# Shaping a Minibinder Against a RelE/StbE Family Toxin

The surface that the binder covers is formed mainly by helices of the target, with a strand alongside, and it mixes hydrophobic side chains with polar groups and lysines. The target is an addiction module toxin of the RelE/StbE family from the Terrabacteria group, and the binder is a helical protein of 85 residues. All structures and binding outcomes described here are computed, not measured.

Target sequence: MKVVWNNRFKRAFKKLIKKNHELQNKITTVLILLSEDPFTPSLKSHKLTGNLSELWSCSVSYDCRIIFTFSQDKNSEESLIILVDIGSHDEVY

Starting binder: QNWAIKKILFIAQMVEETLEEIKGEEAPEVAKLFRKVIRRIERRGFTDEDMELVQRLFQIVLFTDDDEKALKKIKKILKKELAKQ

Computed backbone of the complex, before any changes:
Amino acid sequence: MKVVWNNRFKRAFKKLIKKNHELQNKITTVLILLSEDPFTPSLKSHKLTGNLSELWSCSVSYDCRIIFTFSQDKNSEESLIILVDIGSHDEVY
Amino acid sequence: QNWAIKKILFIAQMVEETLEEIKGEEAPEVAKLFRKVIRRIERRGFTDEDMELVQRLFQIVLFTDDDEKALKKIKKILKKELAKQ
């Protein structure tokens, strides 16, 4: 699957790795696993409860998660994972 | 499994996508140069120096506040890399 990101995700990602550059390696590993199989057990991917959007959450580390959604590229018909946000529980929910 | 190469290729994708989003006169040229460098590296295989190069470009893209300054730094680095045999 193709992984894409929006400006909200980029800003959150930049803030996190400024505070903790070790997270870059962990986040990159998670993004690769998402692109290969978003349901890889270590990701603990789950659909968010009580929202109207098709948002999902996966784990990066203790108190760090990525919020994403599934979509399709109209031109290629390729399945997409859109990265929406990253951060702690309180920051992303 | 070569996780170092997988991570560097994924970082290269993020650099390319960010370059395509930058508004600037030189952004299309810089993105094309970047793709050319990455294709050359993929054909010959990644070295540690190549991985450091991709990481350096990633840091410039993320942390240089001025987009034109970022493009000029990246362009210089890419042209120097392409001049190698």
């Amino acid at each position: 699957m193709k992984v894409v990101w929006n400006n909200r995700f980029k800003r959150a990602f930049k803030k996190l790795i400024k505070k903790n550059h070790e997270l870059q390696n962990k986040i990159t590993t998670v993004l690769i696993l998402l692109s290969e199989d978003p349901f890889t057990p270590s990701l603990k991917s789950h659909k968010l409860t009580g929202n109207l959007s098709e948002l999902w959450s996966c784990s990066v580390s203790y108190d760090c998660r990525i919020i994403f959604t599934f979509s399709q590229d109209k031109n290629s018909e390729e399945s997409l994972i859109i990265l929406v946000d990253i951060g702690s529980h309180d920051e992303v929910y | 499994q070569n996780w170092a190469i997988k991570k560097i290729l994924f970082i290269a994708q993020m650099v390319e996508e960010t370059l395509e989003e930058i508004k600037g006169e030189e952004a299309p040229e810089v993105a094309k140069l970047f793709r050319k460098v990455i294709r050359r590296i993929e054909r010959r295989g990644f070295t540690d120096e190549d991985m450091e190069l991709v990481q350096r470009l990633f840091q410039i893209v993320l942390f240089t506040d001025d987009d034109e300054k970022a493009l000029k730094k990246i362009k210089k680095i890419l042209k120097k890399e392409l001049a190698k045999q």

On binder helix 1, Trp3, Lys7 and Phe10 lie along the target helix that includes Asn25 through Leu33. Binder Met14 meets target Trp5 on the strand, while binder Lys6 and Glu21 form salt bridges with target Glu36 and Lys10, respectively. Binder helix 3 covers target Phe13, Lys14, Ile17, Lys18 and Gln24.

Every mutation is in the binder. Each variant is built from and compared with the reference, meaning the best design so far.

## 1. Leu82 to Ile

With Leu82 to Ile in place, the target is predicted to be engaged about as well as by the reference. Neither side chain makes a lasting contact with the target from this site on helix 4, which probably explains the tolerance. The starting design remains the reference.

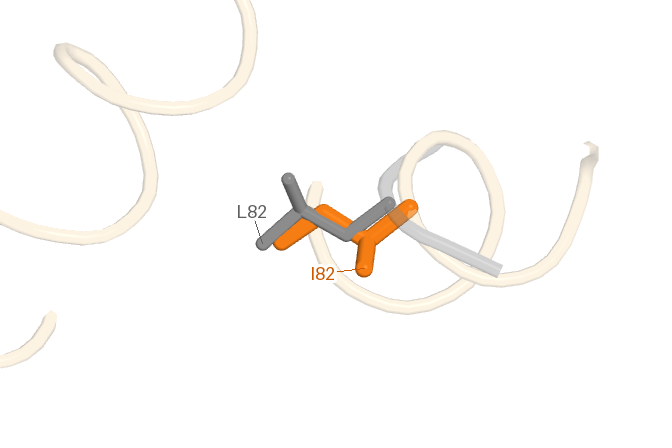
Leu82 to Ile is shown with the old side chain gray and the new one orange; target residues, blue in close-ups, are too distant to appear here. Only one of the repeated predictions is pictured each time, with dashes for its possible hydrogen bonds; the text follows the consensus of the predictions, so the two can differ.

## 2. Trp3 to Ser

The predicted effect of Trp3 to Ser on binding, judged against the reference, is a reduction. The tryptophan rests on target Thr29, Ile32 and Leu33, a largely nonpolar patch that serine is probably too small to cover, although the variant cannot be placed reliably. Trp3 stays.

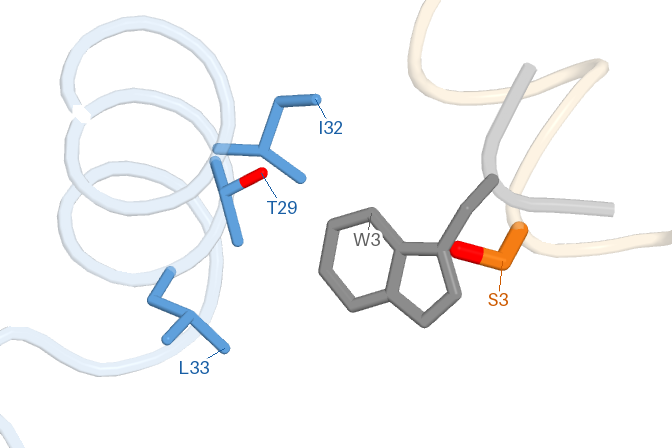
Trp3 to Ser is shown with target Thr29, Ile32 and Leu33.

## 3. Met14 to Phe and Glu17 to Asp

Applied to the reference, Met14 to Phe and Glu17 to Asp are predicted to favor binding. Phe14 lies against target Trp5, as methionine does, and may gain from pairing aromatic rings. Further along helix 1, Glu17 grazes target Lys2, Val3 and Trp5, whereas the shorter Asp17 has no stable partner. Neither mutation can be credited alone, and both enter the new reference.

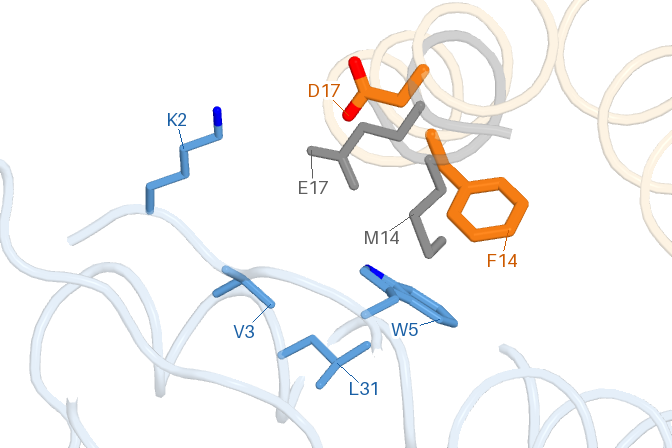
Met14 to Phe and Glu17 to Asp appear beside target Lys2, Val3, Trp5 and Leu31.

## 4. Ile11 to Arg and Phe58 to Gly

Ile11 to Arg with Phe58 to Gly is highly unfavorable for predicted binding. On helix 3, glycine gives up the ring's contacts with target Phe13 and Gln24, and binder Gln55 loses its hydrogen bond to that glutamine. On helix 1, Ile11 only brushes target Gln24, and Arg11 only brushes Gln24 and Thr28. The missing ring is a plausible cause, but the mutations are not separated, and neither is kept.

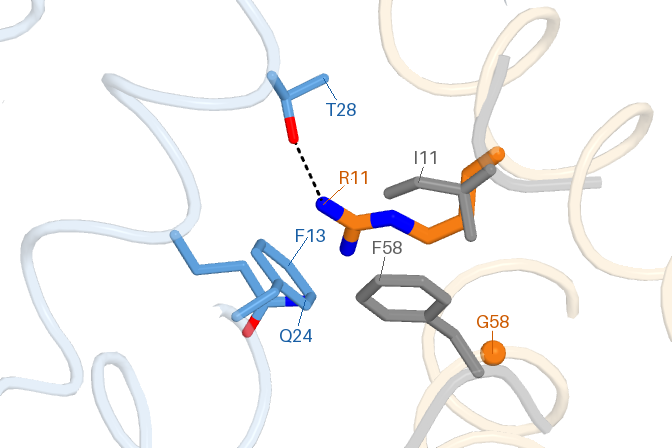
Phe58 to Gly and Ile11 to Arg are shown with target Phe13, Gln24 and Thr28.

## 5. Phe58 to Ile

Compared with the reference, Phe58 to Ile gives worse predicted binding. Isoleucine loses target Phe13 and scarcely reaches Gln24. Hydrophobicity alone appears insufficient when the side chain is shorter and branched, so Phe58 remains.

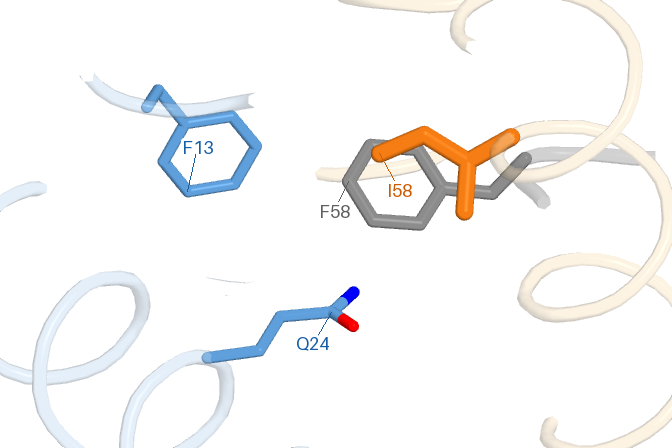
Phe58 to Ile is shown with target Phe13 and Gln24.

## 6. Phe58 to His

Phe58 to His is a large regression from the reference in computed binding. Histidine contacts target Gln24 and hydrogen bonds to it, but leaves target Phe13, while binder Phe63 loses its packing against target Lys14. The polar bond apparently cannot replace a nonpolar ring against Phe13. The reference is unchanged.

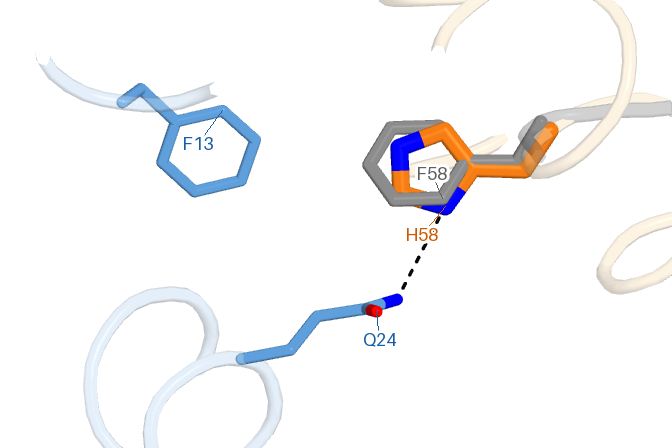
Phe58 to His appears beside target Phe13 and Gln24.

## 7. Trp3 to Ser and Leu62 to Glu

With Trp3 to Ser and Leu62 to Glu in place, the target is predicted to be engaged far worse than by the reference. In the reference, Trp3 covers target Thr29, Ile32 and Leu33, and Leu62 on helix 3 meets target Phe13. Polar replacements may spoil both hydrophobic patches, but the variant's structure is too uncertain to show this. Both are dropped.

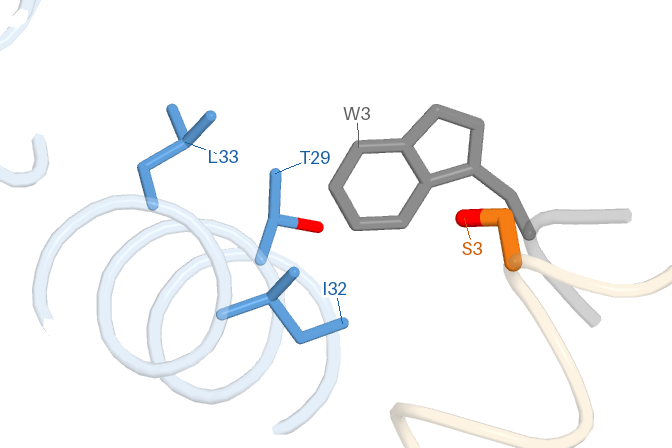
Trp3 to Ser appears beside target Thr29, Ile32 and Leu33.

## 8. Phe14 to Met and Phe63 to Gln

The effect of Phe14 to Met and Phe63 to Gln on predicted binding is a large reduction. Met14 retains target Trp5 and adds Leu31. On helix 3, Phe63 spans target Lys14, Ile17 and Lys18, whereas Gln63 holds only Lys14, through packing and a backbone hydrogen bond. The loss of either ring may contribute, and the reference keeps both.

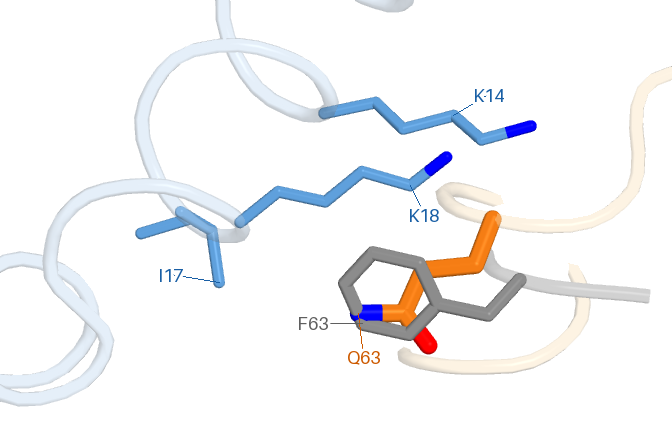
Phe63 to Gln is shown with target Lys14, Ile17 and Lys18.

## 9. Lys7 to Arg

Applied to the reference, Lys7 to Arg strongly favors predicted binding. Lysine hydrogen bonds to target Asn25 and Thr29 and lies against Thr28 and Ile32. Arginine keeps the Thr29 bond and rests on Asn25 and Thr28. Elsewhere, binder Phe10 gains target Thr28, and binder Phe63 loses target Lys18. The broad, flat guanidinium group may fit this polar patch better, although the contacts do not explain so large a gain. This variant becomes the reference.

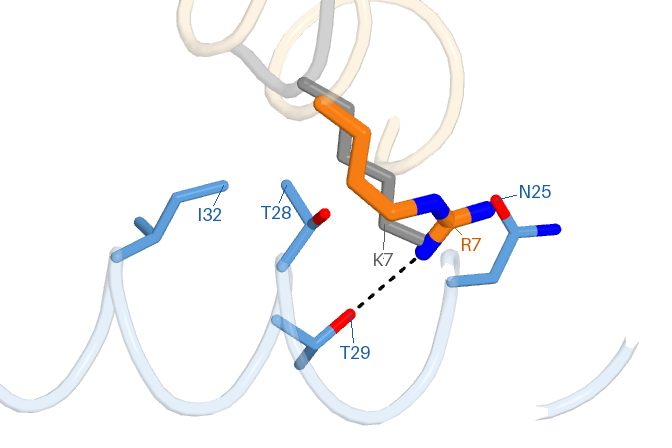
Lys7 to Arg is shown with target Asn25, Thr28, Thr29 and Ile32.

## 10. Phe10 to His

Phe10 to His is unfavorable for modelled binding. Both rings contact target Thr28 and Ile32, but histidine loses Leu31. A smaller, more polar ring probably suits these aliphatic neighbors less well, and the mutation is set aside.

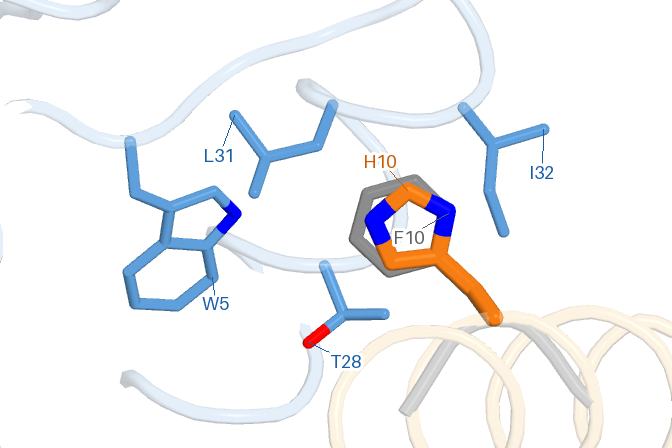
Phe10 to His is shown with target Trp5, Thr28, Leu31 and Ile32.

## 11. Gln13 to Gly and Phe63 to Asn

Set against the reference, Gln13 to Gly with Phe63 to Asn is predicted to bind worse. Asn63 merely grazes target Lys14, where phenylalanine covers Lys14 and Ile17, and the salt bridge from binder Lys6 to target Glu36 disappears. Binder position 13 has no persistent target contact in either form, but glycine could destabilize helix 1. Either mutation may be responsible, and neither is retained.

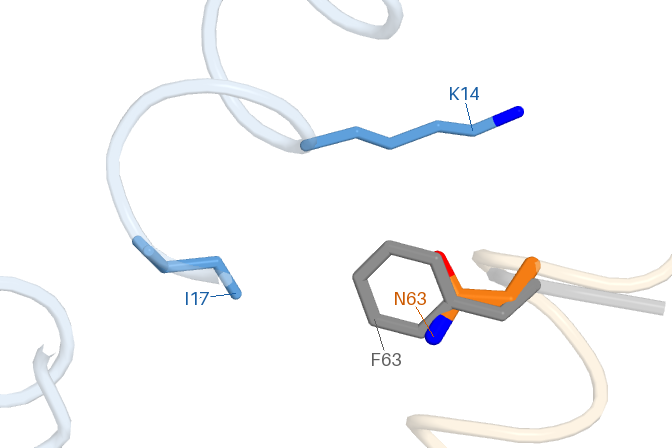
Phe63 to Asn appears beside target Lys14 and Ile17.

## 12. Glu21 to Asp and Phe58 to Ile

Glu21 to Asp with Phe58 to Ile marks a steep regression in predicted binding. Either acid only skims target Lys10, while Ile58 loses target Phe13 and Gln24. Binder Ile11 and Phe14 pick up target Phe13, but binder Leu62 loses its hold on Phe13 and Lys14. This suggests that helix 3 sits less well, though a contribution from Asp21 cannot be excluded. The reference stands.

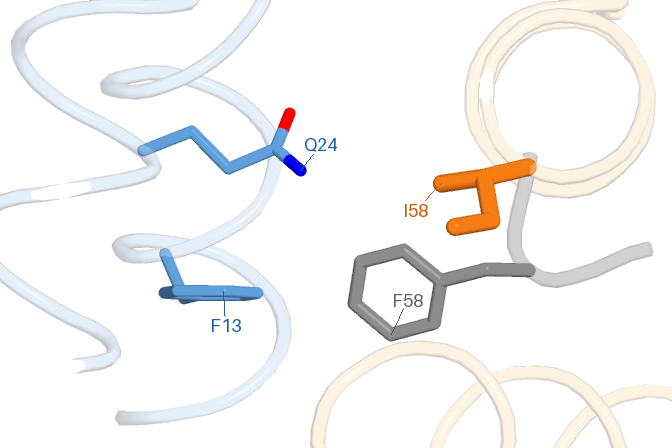
Phe58 to Ile is drawn with target Phe13 and Gln24.

## 13. Phe10 to Met

With Phe10 to Met in place, the target is expected to be engaged less well than by the reference. Methionine keeps target Thr28, Leu31 and Ile32 and adds Trp5, and binder Lys6 and Ile11 also gain contacts. However, binder Leu62 loses target Phe13, and binder Phe63 loses target Ile17. Losses on helix 3 may outweigh gains on helix 1. The reference is unchanged.

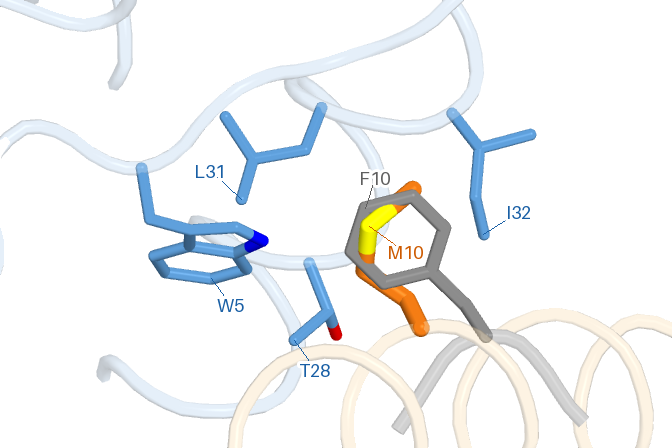
Phe10 to Met is shown with target Trp5, Thr28, Leu31 and Ile32.

## 14. Arg7 to Thr

The computed effect of Arg7 to Thr on binding is a large reduction. Threonine retains target Thr28 but appears too short to reach Asn25 or hydrogen bond to Thr29, and binder Phe10 loses target Thr28. A hydrogen bond from binder Gln59 to target Gln24 and contact between binder Phe63 and target Lys18 do not compensate. Arg7 stays.

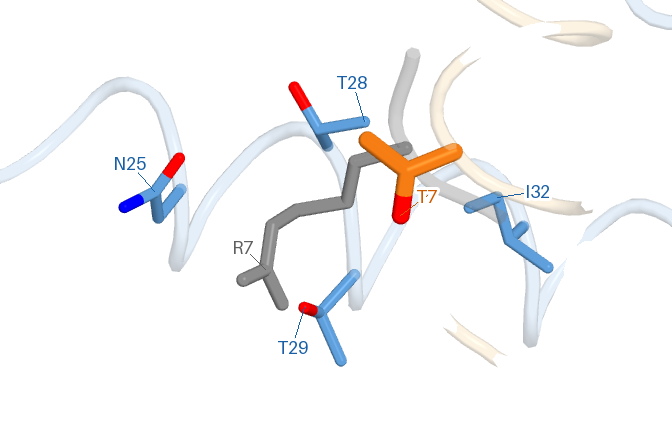
Arg7 to Thr appears beside target Asn25, Thr28, Thr29 and Ile32.

## 15. Phe58 to Met

Applied to the reference, Phe58 to Met strongly disfavors predicted binding. Methionine still meets target Phe13 and Gln24, so its own contacts do not explain the result. Elsewhere, binder Arg7 loses target Asn25 and binder Phe14 loses target Lys10, suggesting that the rigid ring helps position the wider interface. Phe58 is kept.

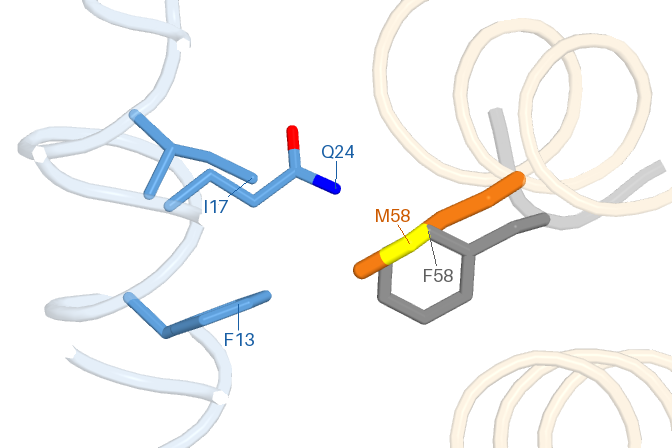
Phe58 to Met is shown with target Phe13, Ile17 and Gln24.

## 16. Arg7 to Glu and Phe63 to Tyr

Arg7 to Glu with Phe63 to Tyr is very unfavorable for computed binding. One mutation reverses the charge facing target Asn25, Thr28 and Thr29, and the other adds a hydroxyl to the ring that meets target Lys14 and Ile17. No dependable arrangement of the complex emerges, so the cause is unresolved. Both are discarded.

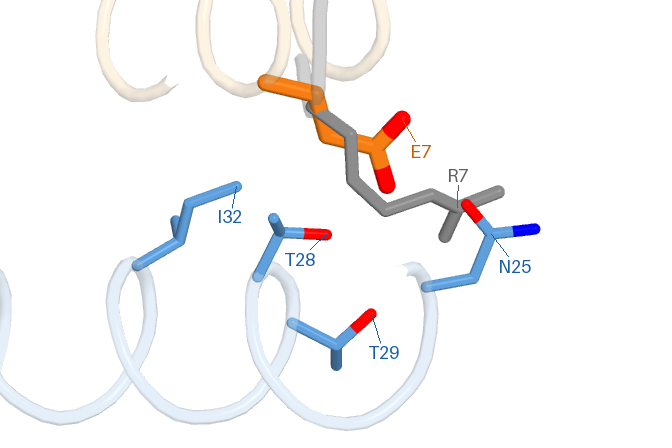
Arg7 to Glu is shown with target Asn25, Thr28, Thr29 and Ile32.

## 17. Arg7 to Thr and Leu62 to Tyr

Relative to the reference, Arg7 to Thr with Leu62 to Tyr gives far worse predicted binding. Leu62 fits against target Phe13 and Lys14, with a backbone hydrogen bond to the latter, but neither new residue can be positioned with confidence. Since Thr7 is already very costly alone, this variant says little about Tyr62. Neither is carried forward.

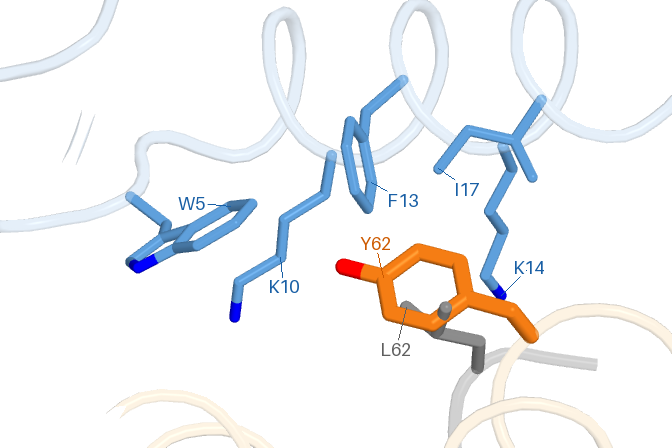
Leu62 to Tyr is shown with target Trp5, Lys10, Phe13, Lys14 and Ile17.

## 18. Phe10 to Met and Asp17 to Ser

Phe10 to Met with Asp17 to Ser is an improvement on the reference in predicted binding. Met10 again adds target Trp5 to Thr28, Leu31 and Ile32. Whereas Asp17 has no stable partner, Ser17 nestles against target Lys10 and hydrogen bonds to it, including through the backbone. Binder Lys6 and Ile11 gain contacts, while Leu62 and Phe63 lose some.

Met10 alone is predicted to weaken binding from this same reference, so Ser17 makes the difference, probably through target Lys10. Whether Ser17 would do as well alongside Phe10 is untested. Both mutations are kept.

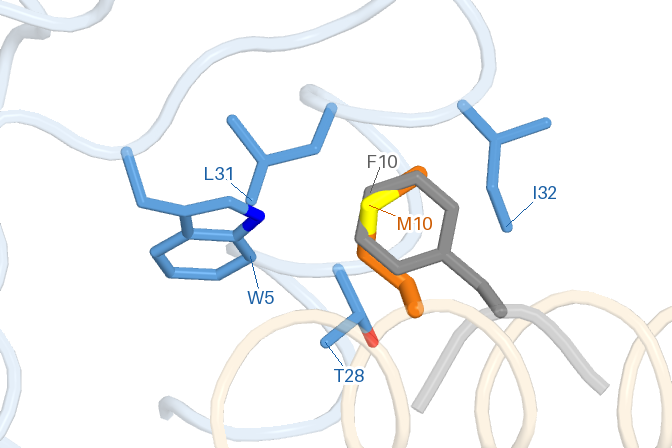
Phe10 to Met appears beside target Trp5, Thr28, Leu31 and Ile32.

## The final design

Variant 18 is the best overall, with a confidently modelled interface and far better predicted binding than the starting design. It carries Lys7 to Arg, Phe10 to Met, Met14 to Phe and Glu17 to Ser, all on helix 1.

Final binder: QNWAIKRILMIAQFVESTLEEIKGEEAPEVAKLFRKVIRRIERRGFTDEDMELVQRLFQIVLFTDDDEKALKKIKKILKKELAKQ

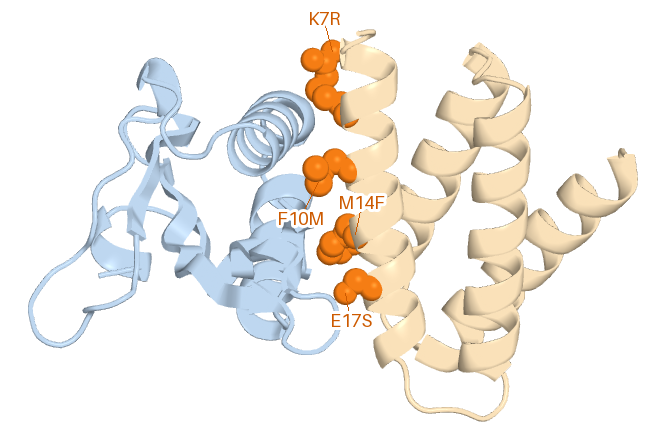
The final complex shows the target in pale blue and the binder in pale orange, with side chains that differ from the start as orange spheres.

## What this target wants from a binder

On binder helix 1, the predictions favor a large hydrophobic residue such as Trp3 over target Thr29, Ile32 and Leu33, and the long Arg7 across target Asn25 and Thr28. Binder position 10 suits a nonpolar side chain that reaches target Leu31, with methionine coming out ahead only alongside the small, polar Ser17, which hydrogen bonds to target Lys10. Binder Phe14 against target Trp5 accompanies improvement, although its effect is never isolated.

On binder helix 3, the clearest preference is for Phe58 against target Phe13 and Gln24, where branched, flexible and polar aromatic replacements all lower predicted binding. Hydrophobic Leu62 and Phe63 cover target Lys14, Ile17 and Lys18 and seem worth preserving, though that evidence comes only from paired mutations.

The predictions argue against shortening binder Arg7 and against exchanging the interface's large rings for small or polar side chains. They also caution against judging a mutation by its own contacts, because a side chain can keep or add partners while the other helix loses its own.